# Mutating a minibinder against a bacterial sigma factor

An arginine on the target, a bacterial RNA polymerase sigma factor, meets the starting minibinder through a salt bridge, a backbone hydrogen bond and side-chain packing.

Target: MERQAVTVQPVSETCADDALVSAARDGDRRAFGLLYQHYARMVHGILLCRVPPRDVDDLVQEVFLLALRQLHSLRDISRFGAWLGTITRNRANDYYRRSHSAERQMEPGAEEQAESRTNDHVVEQEAAMTLAVLRTLPETYRESLTLRLVEGMTGPEIAARMGLTHGSVRVNLHRGMQMLREKLAEKARGAGQNTGQRMREQKQVSEHE

Starting binder: MLEKKFFIATKEYYEKQKKQFLKNPDNYDLSDFPEPLTSEEDKKLKKLYVKYHLEYFDFMIKKL

Predicted structure:
Amino acid sequence: MERQAVTVQPVSETCADDALVSAARDGDRRAFGLLYQHYARMVHGILLCRVPPRDVDDLVQEVFLLALRQLHSLRDISRFGAWLGTITRNRANDYYRRSHSAERQMEPGAEEQAESRTNDHVVEQEAAMTLAVLRTLPETYRESLTLRLVEGMTGPEIAARMGLTHGSVRVNLHRGMQMLREKLAEKARGAGQNTGQRMREQKQVSEHE
Amino acid sequence: MLEKKFFIATKEYYEKQKKQFLKNPDNYDLSDFPEPLTSEEDKKLKKLYVKYHLEYFDFMIKKL
């Protein structure tokens, strides 16, 4: 029965995920596929700041399989994003429980670099190093920063998808960036031996005047 | 039929997004970040973004 003629056309997209969640619980595979498209970026970002990058893609798949199996237990469908975030974090914790054999530390990309011969190696090394520093931040800040800086989500998108307030996201981004900036500066000072060598070469050149 | 059309359209969507991303990978907008970023910070963060955002598109395309 099509009684919805009263509120036609101005239907807001704000409830689009709720409709997809309801349909997915009813077995609609297309609806679940759209939820996957809408939230895979969020799940990817949460995992990227918690587990080694090489394992993230498989874990994204596992998270959505877990979500599909547990979708019937979600009471408030408007909380799908926050609920999915919890499943994602729990899966990341289980990753470390599985890795409790202690034969590997979480070293994001540190040992995975191919001995490359080109600038691609240097650029990849810099990106991996920045991610490694980001992963050392307190949990509160590193998720928001990763979603903003790596996944390209806006502050409002992070708040909506994660079930956070706009204010807390702004604080997390501000404080997180302050910490990231400090740690990156510390790494630059750790490379100060190269800077000192370059300063000596400059002094030598100026003496040739 | 319907499922095939959905998966084809989804893969094509991400392929198009990847193609547009590769045309200008440095064009992501941090203008609403809660504090200003220096030019050097912006460059460093763009390297991080480009590397791992490209991997995301490849992942989504592979799934289909």

That arginine is target R148. All structures here are computed, and their implications for binding are predictions that no experiment has checked. Mutations always name binder residues, and each mutant is compared with the template, the best design so far.

## F6T

F6, in the first helix, rests against target G33. What does threonine do here?

Result: The calculation is indifferent. T6 only grazes target R29, R30 and G33, suggesting that the ring contributes little in this template.

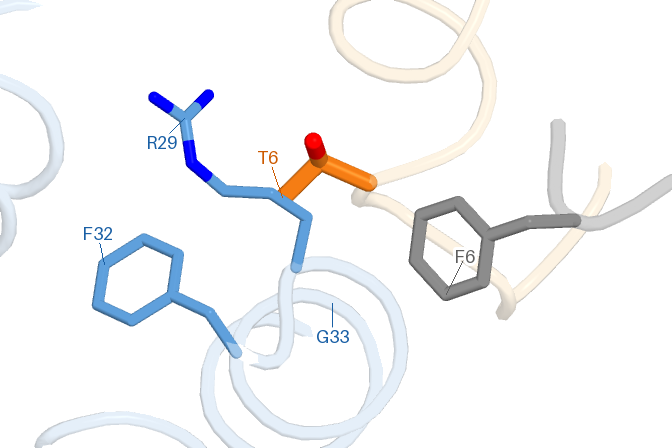
F6T near target R29, F32 and G33, with the old side chain gray, the new one orange and target residues blue. The close-ups each come from a single predicted structure, whose polar contacts are dashed; the text follows the consensus of the predictions, so the two can differ.

## K44N

K44, in the second helix, leans on target L184. Does its length matter?

Result: Predicted affinity holds steady. N44 merely brushes target E126, so the leucine contact seems dispensable.

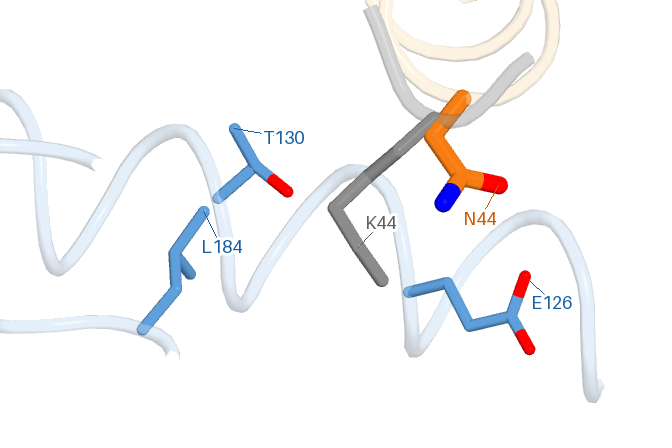
K44N with target E126, T130 and L184.

## Y52F/Y56K

In the second helix, Y52 contacts target L48, A127, L131 and V150, while Y56 contacts target A40, R41 and H44. How do phenylalanine and lysine compare?

Result: The calculation finds little difference. F52 keeps all but target L48, and K56 keeps only H44. The pose shifts, and new contacts, including binder Y28 with target G152, may offset the losses.

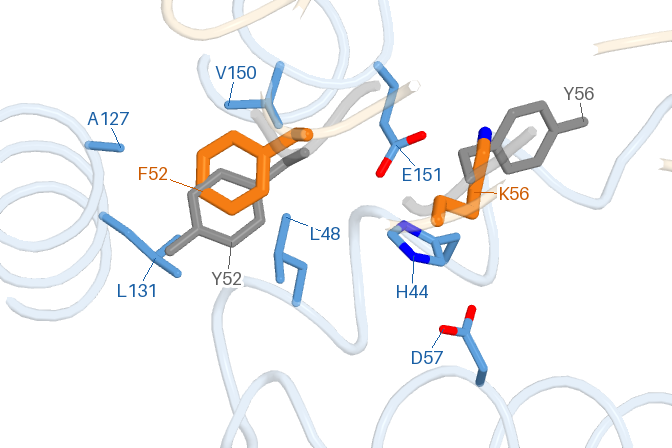
Y52F/Y56K with target H44, L48, A127, L131 and V150.

## E35R

Loop residue E35 hydrogen-bonds to target H174 and forms a salt bridge with R181. What follows from reversing its charge?

Result: The mutation is expected to reduce affinity. R35 still touches target H174 and gains a hydrogen bond to Q178, but sits near the positive R181. Trading attraction for repulsion is the likely cost.

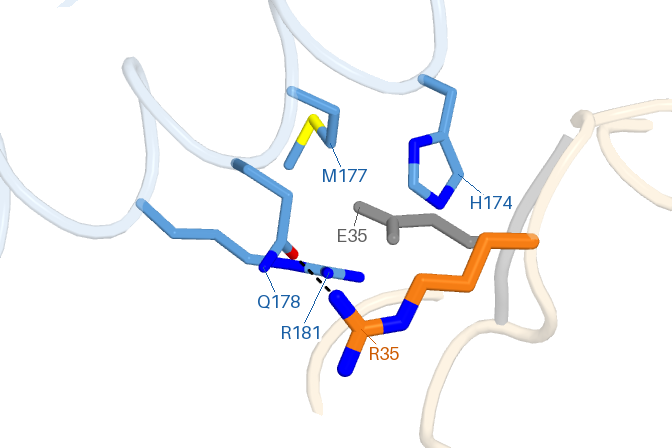
E35R with target H174, Q178 and R181.

## L30M/F33Y/Y56W

In the loop, L30 touches target R148 and L149, and F33 touches R148, L173 and M177. Binder Y56 lies against target A40, R41 and H44. How does the site take these substitutions?

Result: The calculation disfavors them. M30 retains only target L149, Y33 only M177, and W56 exchanges R41 for V60. Binder E35 also loses its hydrogen bond. Looser loop packing may be responsible, though no single mutation can be blamed.

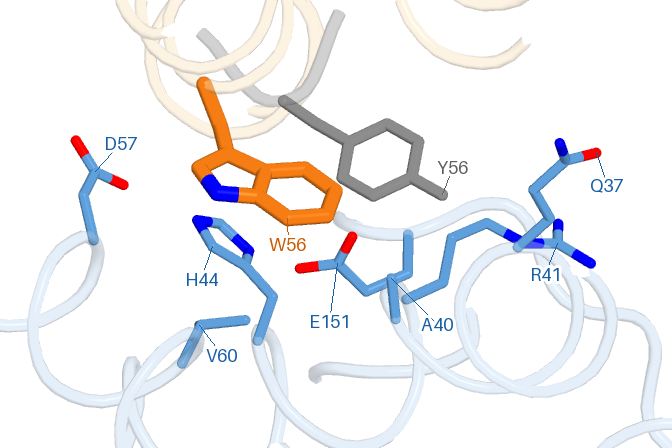
Y56W with target A40, R41, H44 and V60.

## K63R

K63, near the C-terminus, skims target Q61. What does arginine change?

Result: Expected affinity is much the same. R63 forms a salt bridge with target D58, while binder F59 loses target V60. A probably exposed ion pair may be worth little in water.

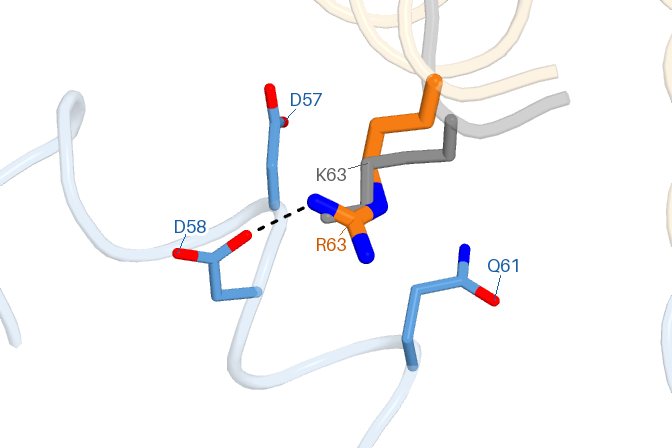
K63R with target D57, D58 and Q61.

## Y14F

Y14, in the first helix, lies against target Q37. What happens without its hydroxyl?

Result: The mutation is expected to enhance affinity, and this mutant becomes the template. F14 contacts target Y36. A less polar ring plausibly settles more easily beside that aromatic neighbor.

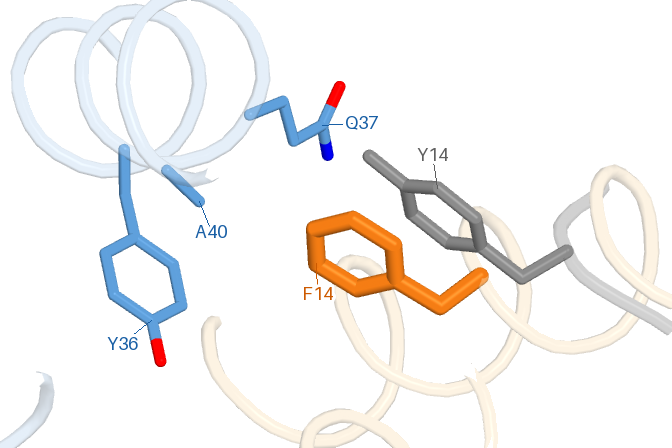
Y14F with target Y36, Q37 and A40.

## F6N/F33W/L48S

F6 now touches target F32 and G33, and binder F33 meets target R148, L173 and M177. Binder L48, in the second helix, meets target T130, L131 and V150. What comes of two polar residues and a larger ring?

Result: The calculation strongly disfavors the mutant and cannot place it reliably. Lost hydrophobic surface or crowding by tryptophan could contribute. Since F6T was tolerated earlier, positions 33 and 48 are the likelier suspects.

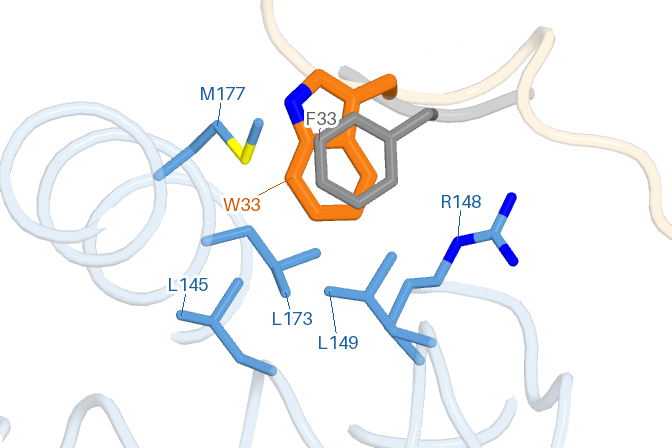
F33W with target R148, L173 and M177.

## K51R

K51, in the second helix, lies along target E124 and A127. Is arginine equivalent?

Result: Affinity is expected to fall. R51 keeps target A127 but loses E124. With charge preserved, the broader guanidinium group may simply fit less well.

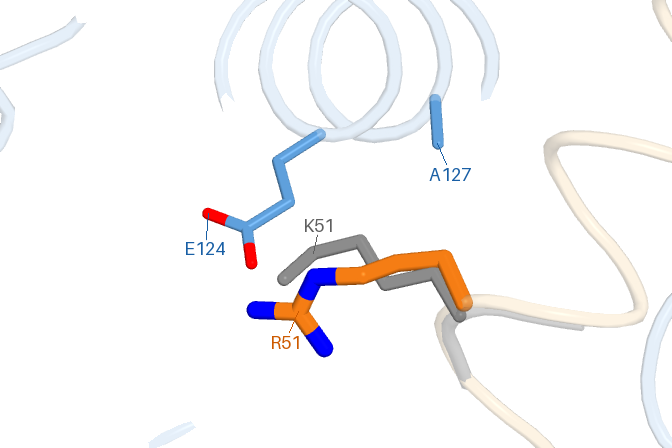
K51R with target E124 and A127.

## A9S

A9, in the first helix, is just within reach of target Q37. Does a hydroxyl make a difference?

Result: The calculation has no preference. S9 remains peripheral, and contacts gained elsewhere, such as binder T10 with target Q37, bring no apparent benefit.

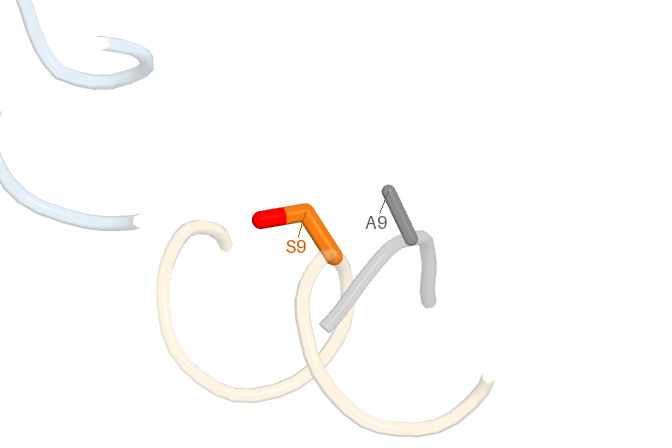
A9S, with no target residue close enough to draw.

## F59L

F59, late in the second helix, rests against target D57. How does leucine compare?

Result: Predicted affinity is essentially unchanged. L59 keeps that contact, which apparently needs no aromatic ring.

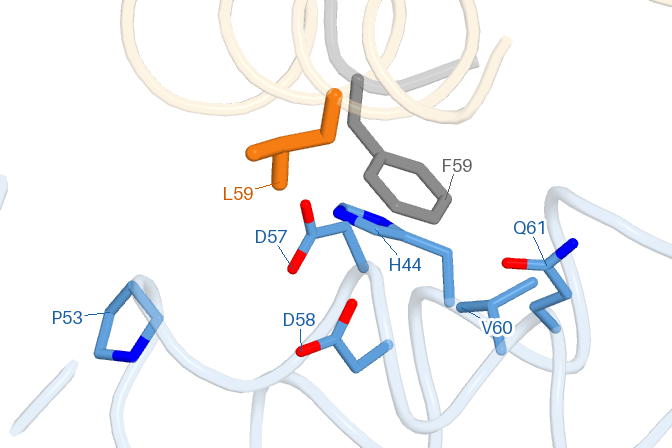
F59L with target D57, V60 and Q61.

## Y13F

Y13, in the first helix, contacts target Q37. What does removing this hydroxyl do?

Result: The calculation rates the two alike. F13 still meets target Q37, suggesting that the ring alone supplies the contact.

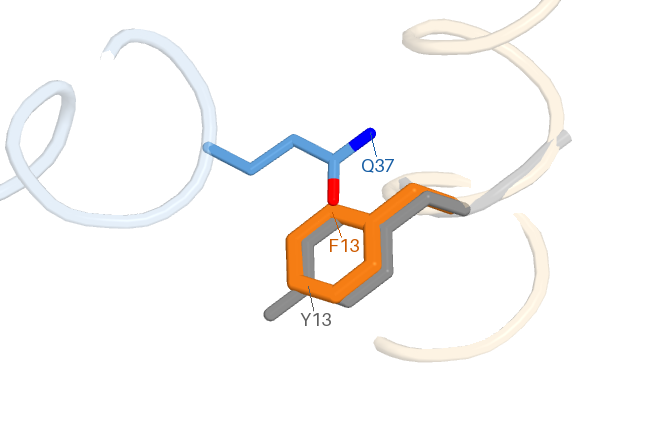
Y13F with target Q37.

## F59A/K63T

F59 touches target D57, and in this template K63 forms a salt bridge with target D58. What is the effect of shortening both?

Result: The pair is favored by the calculation and joins the template. A59 still touches target D57, and T63 meets Q61. Binder F14 gains target Q37 and A40, and binder M60 gains H44. Less bulk may let the helices settle closer, but neither mutation is tested alone.

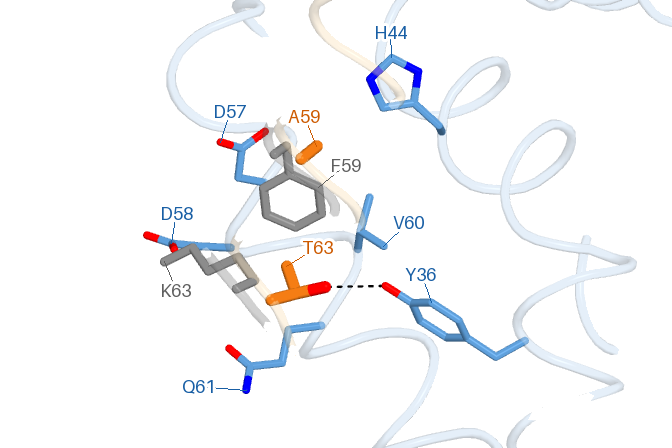
F59A/K63T with target D57, D58 and Q61.

## T10I/H53S/Y56F

T10, in the first helix, touches target Y36 and Q37. In the second helix, H53 hydrogen-bonds to the backbone of target V150 and contacts E151, while Y56 meets target A40, R41 and H44. How does this combination fare?

Result: It is expected to enhance affinity and becomes the template. I10 contacts target G33 and Y36, F56 keeps the tyrosine's partners, and S53 gives up the hydrogen bond. Binder L2 now reaches target L65 and L68, and binder F6 reaches Y36. Broader nonpolar packing may outweigh the losses, although the credit cannot be divided.

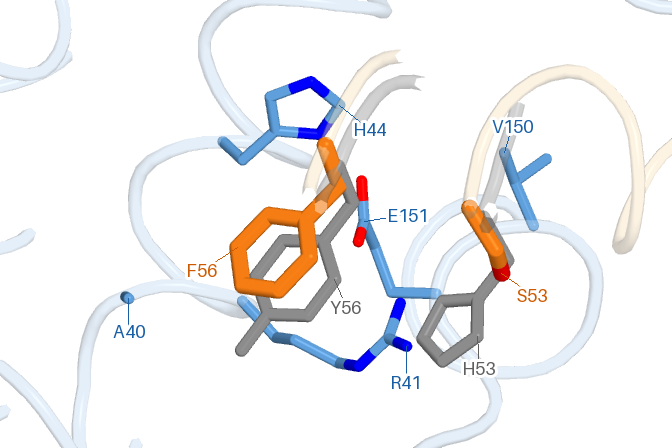
H53S and Y56F with target A40, R41, H44, V150 and E151.

## Y28K/L37A/L45A

Loop residue Y28 hydrogen-bonds to the backbone of target L149 and contacts L149 and G152. L37, also in the loop, touches target M177, and L45, in the second helix, touches target L149. What do lysine and two alanines do?

Result: Affinity is expected to drop sharply, and no dependable bound arrangement emerges. Together, the mutations probably strip too much cover from the target's hydrophobic patch around L149 and M177.

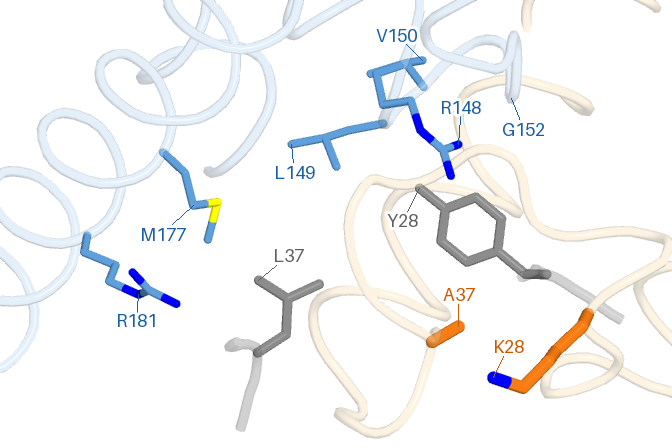
Y28K and L37A, overlaid on the template's pose, with target L149, G152 and M177.

## E55G

E55, in the second helix, makes only glancing contact with target H44, P53 and D57. Does removing its side chain matter?

Result: The calculation is neutral, and the template stays. G55 remains marginally near target H44 and D57, consistent with a position at the rim.

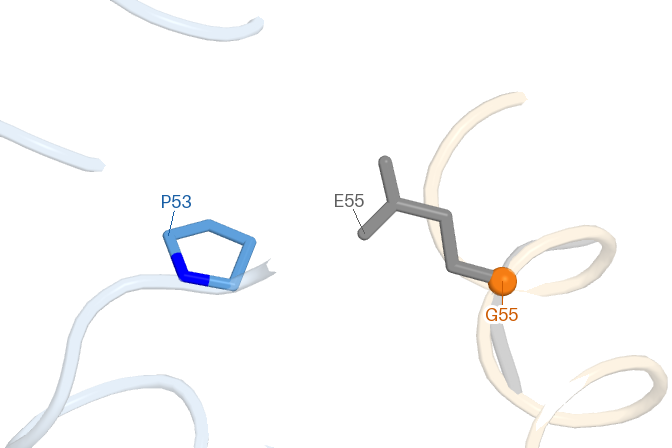
E55G near target P53.

## The final design

The best design carries T10I/Y14F/H53S/Y56F/F59A/K63T. The calculation strongly favors it over the start and models its interface with confidence.

Final binder: MLEKKFFIAIKEYFEKQKKQFLKNPDNYDLSDFPEPLTSEEDKKLKKLYVKYSLEFFDAMIKTL

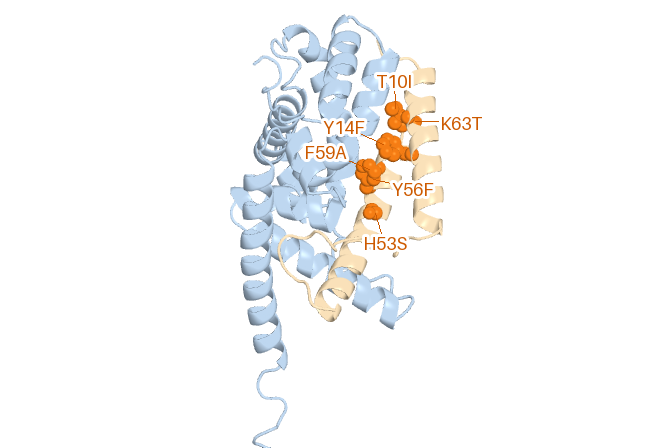
The final complex, with the target pale blue, the binder pale orange and side chains that differ from the start as orange spheres.

## What the target wants

The predictions favor hydrophobic cover around target L149, L173 and M177, supplied by binder Y28, L30, F33, L37 and L45. Binder L48 and Y52 extend it across target A127 and V150. These positions are tested only in combination, so their individual importance is uncertain.

On the target stretch from G33 to H44, the favored binder side chains are nonpolar: I10, F14 and F56, with F14 the only one supported by a single mutation. Small residues at binder positions 59 and 63 are favored as a pair.

At the charged edges, the models retain binder D32 beside target R148, and binder E35 and E41 beside target R181. They disfavor arginine at binder positions 35 and 51, and especially combined changes that shrink the central hydrophobic side chains or make them polar.